Student: The target is an HNH domain-containing protein from a Caulobacteraceae bacterium, possibly just one domain, and the site spans a helix and nearby loops.

Its sequence is: MSNKQRIVKALREQVWLTWMGKVYEAKCQTRWCKNIISVTNFQCGHNIPESKGGATTLGNLVPICNSCNASMSNTYTFDQWNKLHAPQDFRCCTLQ

The starting 64-residue minibinder is: QDYFDVSDFSPEEARWLLENFRGNLEYLLEDADYLSDARERRLNARQIRRFRRRIRALERILAQ

In silico complex, binder last:
Amino acid sequence: MSNKQRIVKALREQVWLTWMGKVYEAKCQTRWCKNIISVTNFQCGHNIPESKGGATTLGNLVPICNSCNASMSNTYTFDQWNKLHAPQDFRCCTLQ
Amino acid sequence: QDYFDVSDFSPEEARWLLENFRGNLEYLLEDADYLSDARERRLNARQIRRFRRRIRALERILAQ
Repeated sequence: MSNKQRIVKALREQVWLTWMGKVYEAKCQTRWCKNIISVTNFQCGHNIPESKGGATTLGNLVPICNSCNASMSNTYTFDQWNKLHAPQDFRCCTLQ
Repeated sequence: QDYFDVSDFSPEEARWLLENFRGNLEYLLEDADYLSDARERRLNARQIRRFRRRIRALERILAQ
């Protein structure tokens, strides 16, 4: 409920193409996460959270899995999230 | 066809992307040794070339 801006379809496609290119599936972009995301099933995570003034633009969005996006919430930047130790088991992979 | 335009990124955004794209490239290069399927090898090689181009573009902007 913390994010008020919506990601338009064109921007979502640009985020995927910028980070992944023309591929159907790829690893979640959290460095330590092993989850697979797809062009039709990924989340645009903000590096600088929208609640802290982060722009909804290509320079601030990263394609990640649902679990990483939910856990990162508005608590961490993506840079901070990448530096955390993984939940070792499956928290990034679950409950899609 | 690649929609990668570095002119809109601030230096901080460019450095952020560069760090992440270098990580992607490293991952793809390490994977290359373990791929046996021809289709997977071709997709991996395409991605390696793509990220090398993105990395070079970002490095050029940051070298100004």

How do they meet?

Tutor: Binder W16, L17, N20 and F21, on helix 1, gather around target W19. Every structure and outcome here is computed, and none is measured.

Student: Round one makes the binder substitutions Y3Q+E13R+E19P+Q47N. Y3 rests on target L17, E13 meets target G59, Q47 grazes target M20, and E19 has no steady partner.

Tutor: The set is predicted to weaken binding. No reliable pose emerges. Proline may disrupt helix 1, but its effect isn't isolated.

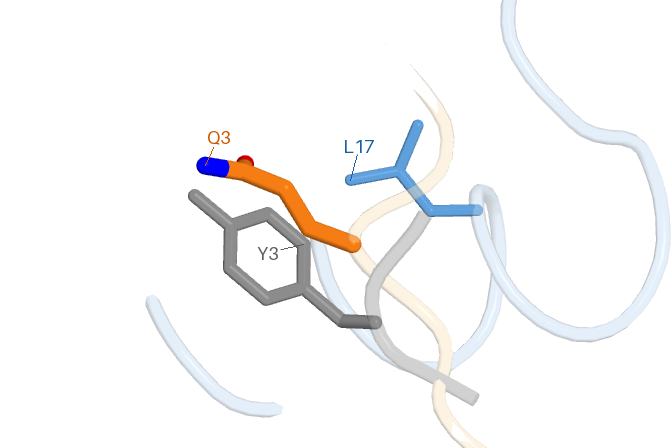
Y3Q overlaid on the earlier pose beside target L17, with the old side chain gray, the new orange and target residues blue. Here and below, any dashes link polar atoms that lie close in one sampled model; the text goes by what most predictions agree on, which may be fewer bonds.

Student: What about Q1H, where the binder's first residue brushes target K22?

Tutor: Computed binding hardly moves. Histidine finds no lasting contact, and Q1 stays.

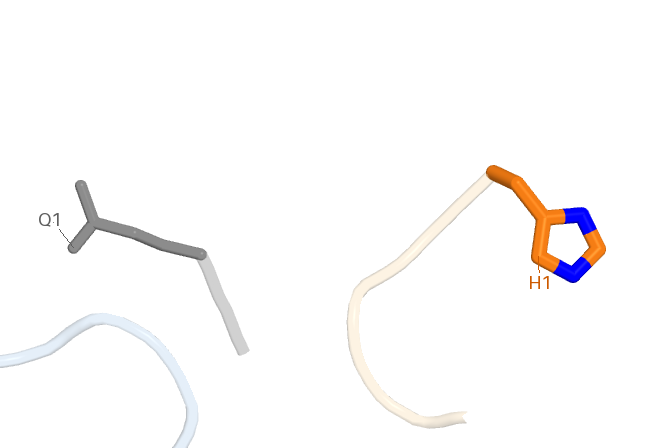
Q1H, with the old binder overlaid on the new pose.

Student: And N20I? That asparagine lies against target W19.

Tutor: Computed binding goes down. The pose becomes uncertain; perhaps a branched, nonpolar side chain suits this partly polar spot poorly.

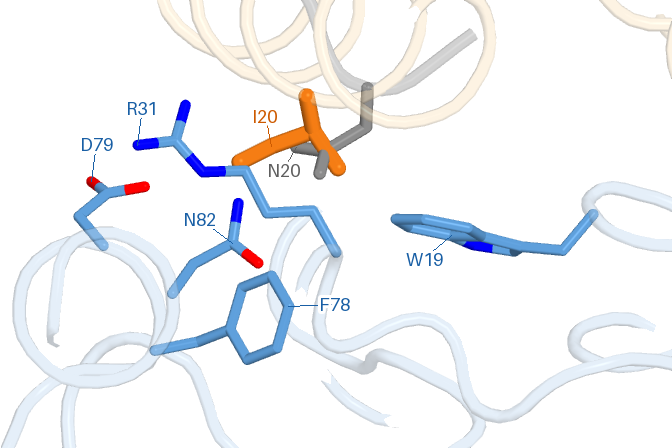
N20I with target W19, R31 and D79.

Student: Next is W16L+G23D. Binder W16 nestles among target W19, N47, G59 and F78 and hydrogen-bonds to D79, while G23 skims target R31.

Tutor: The pair is predicted to weaken binding, leaving no dependable pose. Leucine lacks tryptophan's broad ring and hydrogen-bond donor, though G23D could also contribute.

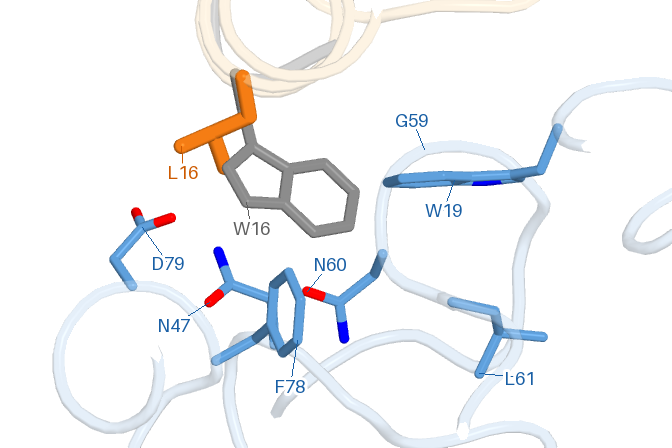
W16L overlaid on the earlier pose, with target W19, N47 and D79.

Student: How does E13G+N20Q+E40M+N44D fare? The first two positions touch target G59 and W19; the others, on helix 3, lack steady contacts.

Tutor: Computed binding goes up sharply, making this the running best. The pose shifts. Binder Q20 keeps target W19 and hydrogen-bonds to R31 and D79, while G13 only grazes target G59. Binder M40 lies against target K27 and I36, and binder D44 and R39 form salt bridges with target K27 and E25, respectively. Engaging more of helix 3 plausibly helps, but no single substitution can be credited.

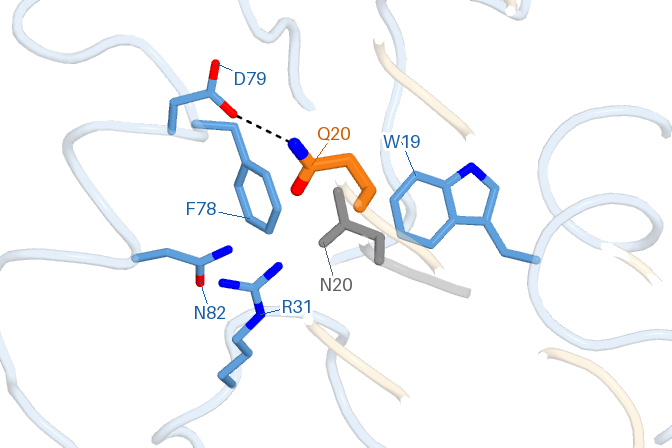
N20Q with target W19, R31 and D79.

Student: Then D8M+W16S+Q20E+R39Y? Loop residue D8 brushes target L58, W16 and Q20 both contact target W19 and D79, and R39 pairs with target E25.

Tutor: This is predicted to weaken binding greatly, with no trustworthy pose. Possible causes include removing the large ring and placing a negative charge beside target D79.

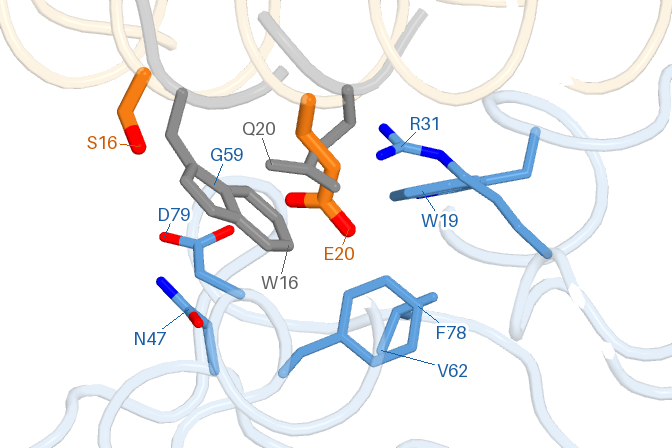
W16S+Q20E overlaid on the earlier pose, with target W19, R31 and D79.

Student: What happens with F21H? The phenylalanine sits against target T18 and W19.

Tutor: Computed binding drops steeply. Histidine keeps W19 but loses T18. Although polar contacts appear elsewhere, this spot seems to prefer a large hydrophobic ring.

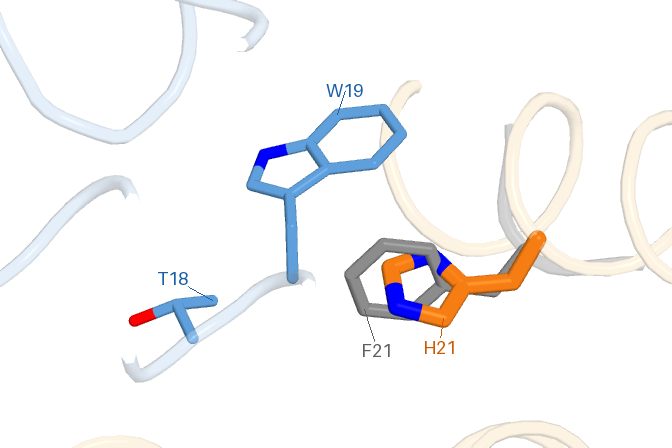
F21H with target T18 and W19.

Student: And D8R, at the loop position grazing target L58?

Tutor: It is predicted to strengthen binding and is carried forward. Arginine lies along L58 and hydrogen-bonds to target Q14, probably thanks to its longer reach.

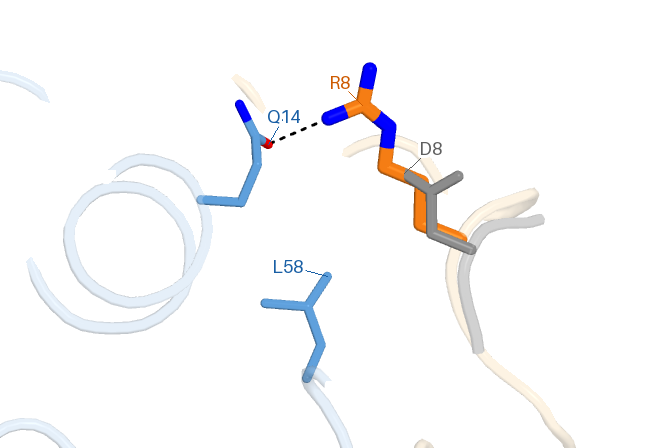
D8R with target Q14 and L58.

Student: Round nine is R8Y+Q20R+Y27F+L28F. On the target, R8 contacts Q14 and L58, Q20 bonds to R31 and D79, Y27 leans on R31 and W32, and L28 skims K27.

Tutor: Computed binding falls a long way, and the pose is unresolved. Arginine at binder position 20 might repel target R31, but the four substitutions can't be separated.

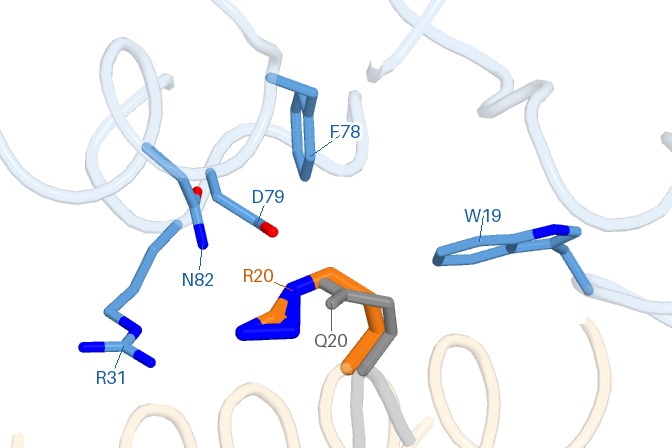
Q20R with target W19, R31 and D79.

Student: What of F21M+Y27M? The first ring covers target T18 and W19, the second target R31 and W32.

Tutor: Together they are predicted to weaken binding. The methionines keep only W19 and R31, suggesting that flexible chains cover these surfaces less well than rings.

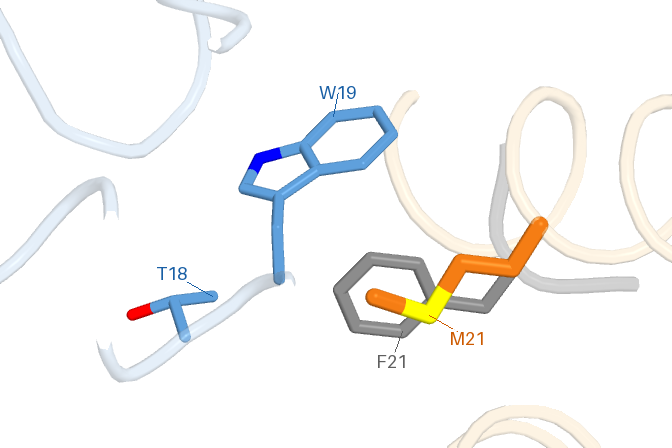
F21M with target T18 and W19.

Student: Next comes Q1V+R39K+L43P+D44T. Q1 has no steady partner, R39 and D44 pair with target E25 and K27, and L43 brushes target E25 and I36.

Tutor: Computed binding goes down heavily. Both salt bridges vanish, and V1 merely grazes target K22. Proline, which lacks a backbone hydrogen-bond donor, may also distort helix 3.

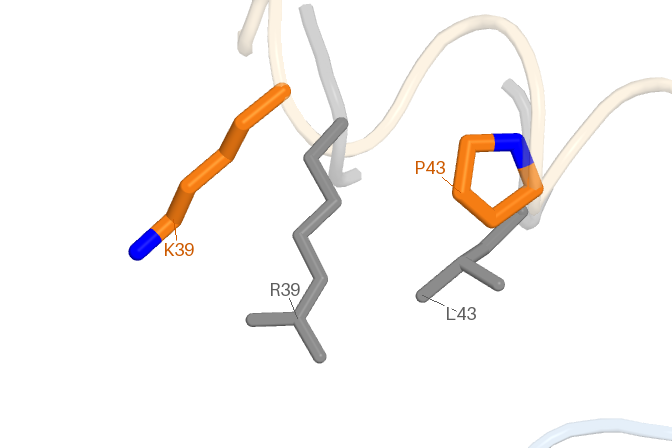
R39K+L43P, with the old binder overlaid on the new pose.

Student: And D2S, at a loop residue with no lasting target contact?

Tutor: It is predicted to weaken binding severely. Serine has no partner either, so the contacts don't explain this.

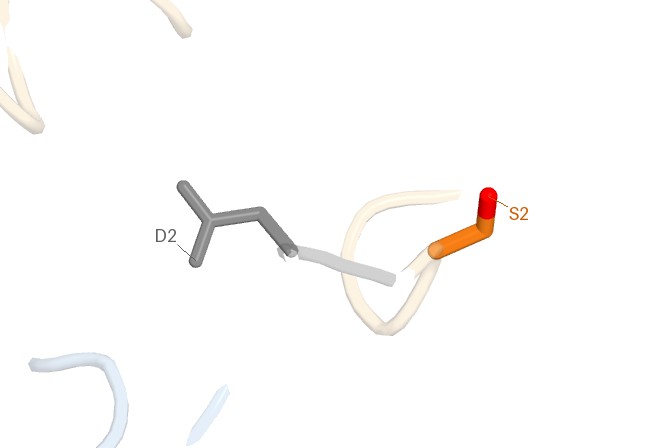
D2S, with the old binder overlaid on the new pose.

Student: How about R50L? This helix 3 arginine touches target M20 and hydrogen-bonds to its backbone.

Tutor: Computed binding rises, and L50 joins the running best. Leucine gives up the hydrogen bond but settles against target W19 and M20, whose hydrophobic side chains probably favor a nonpolar neighbor.

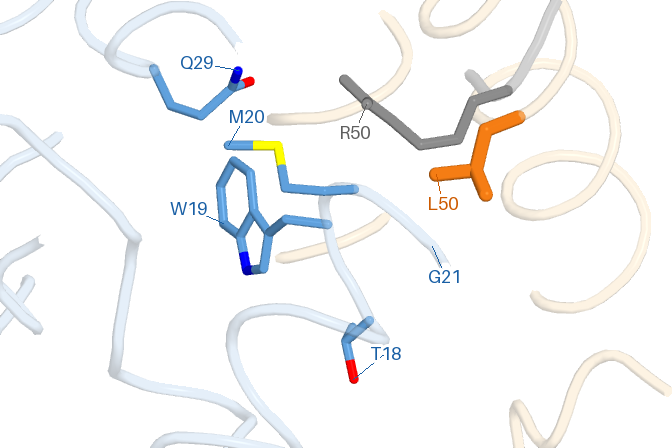
R50L with target W19 and M20.

Student: Then A14M+N24K, on helix 1? A14 has no steady contact, while N24 hydrogen-bonds to target Q29 and R31.

Tutor: The pair is predicted to strengthen binding, and both are kept. Binder K24 hydrogen-bonds to the backbone of target C28, T30, R31 and C33; lysine's amine likely suits that loop's carbonyl oxygens. M14 finds no partner but could act indirectly. Elsewhere, binder R8 loses its bond to target Q14.

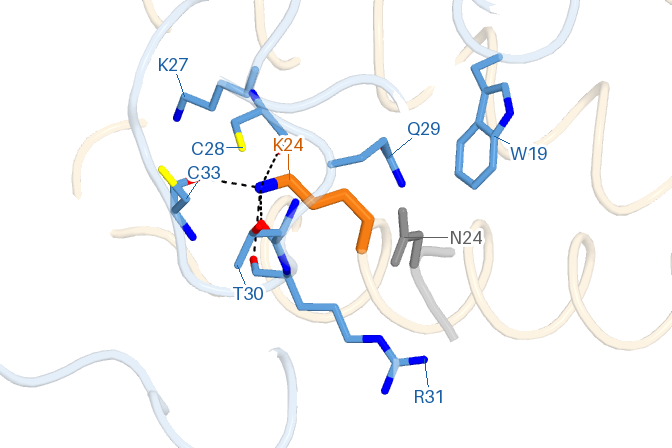
N24K with target C28, T30, R31 and C33.

Student: What does Q1D do, with Q1 again brushing target K22?

Tutor: Predicted binding is essentially unchanged. Aspartate makes no stable contact, and the running best stands.

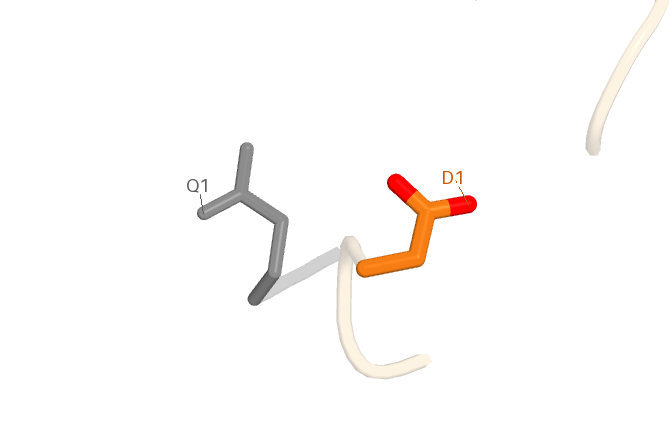
Q1D, with no target residue close enough to draw.

Student: And F4L+A45D? Loop residue F4 rests on target T18; A45, on helix 3, has no steady partner.

Tutor: Computed binding plunges, and no reliable pose remains. Losing the ring may matter, though this round can't separate the two.

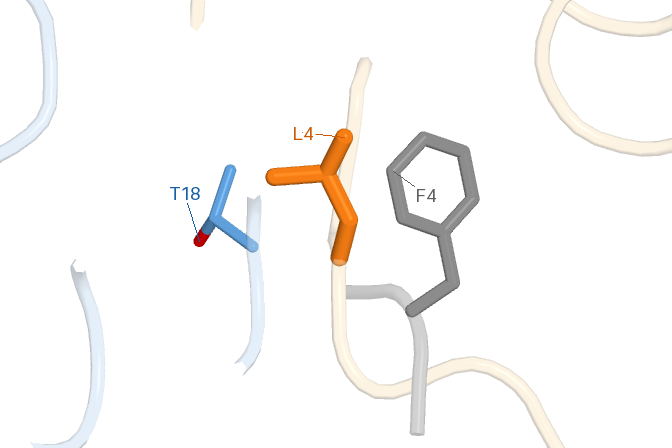
F4L with target T18.

Student: Next is L35V, on helix 2, without a lasting target contact.

Tutor: Computed binding stays about level. Valine doesn't engage the target either, and L35 remains.

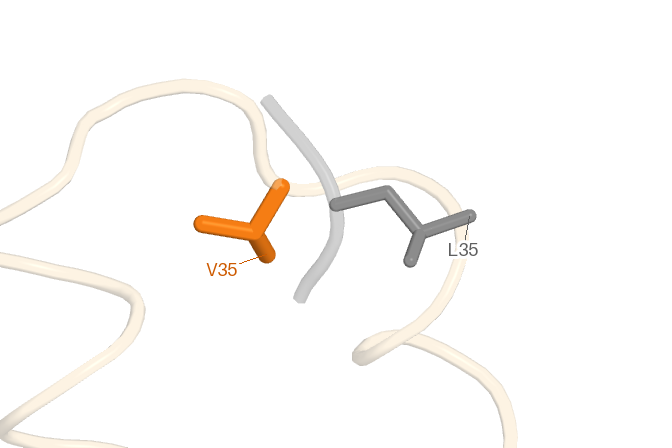
L35V, with no target residue close enough to draw.

Student: What about F4L alone, replacing the ring against target T18?

Tutor: By itself it is predicted to weaken binding greatly. Leucine scarcely reaches T18, and binder Q47 and F51 lose contact with target A26 and M20. The ring may help seat the whole binder.

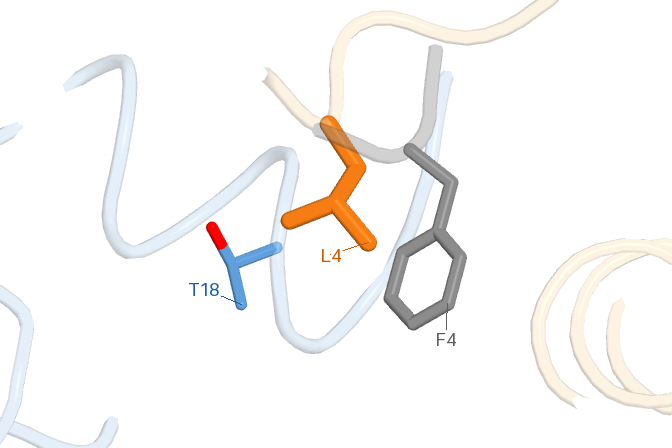
F4L beside target T18.

Student: And K24M, at the lysine bonded to the target loop's backbone?

Tutor: Computed binding goes down. Methionine still touches target R31 but makes none of those hydrogen bonds, suggesting that the amine matters beyond side-chain length.

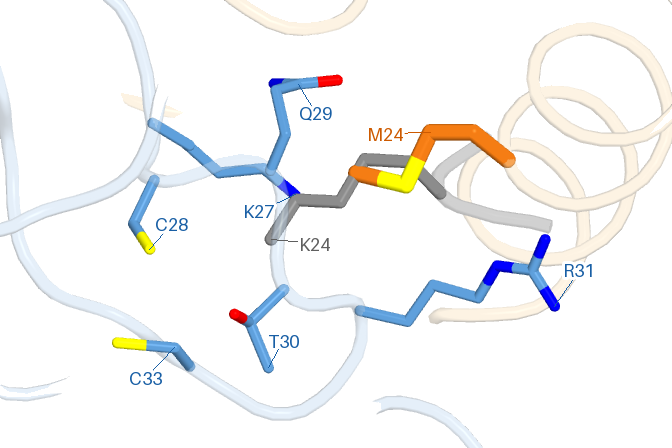
K24M with target C28, T30, R31 and C33.

Student: Which design is best overall?

Tutor: The one carrying D8R+E13G+A14M+N20Q+N24K+E40M+N44D+R50L. Its modelled interface is confident, and its predicted binding is far stronger than at the start.

Its sequence is: QDYFDVSRFSPEGMRWLLEQFRGKLEYLLEDADYLSDARMRRLDARQIRLFRRRIRALERILAQ

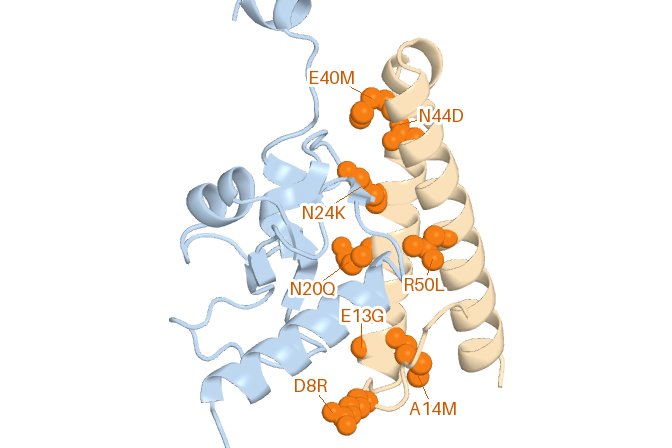
The whole final complex, with the target pale blue, the binder pale orange and substituted side chains as orange spheres.

Student: So what does this target want from a binder?

Tutor: The predictions favor hydrophobic cover over target T18, W19 and M20: aromatic rings at binder positions 4, 16 and 21, and leucine at 50. They also favor lysine at 24 for the target loop's backbone, and arginine at 8. With less certainty, since these changed only in groups, they favor glutamine at 20, methionine at 40 against target I36, and binder R39 and D44 opposite target E25 and K27.

They argue against shrinking those rings, putting isoleucine at 20 or methionine at 24, and swapping D2 for serine, despite its lack of contacts. More tentatively, they disfavor a charge at 20 and proline within the contacting helices.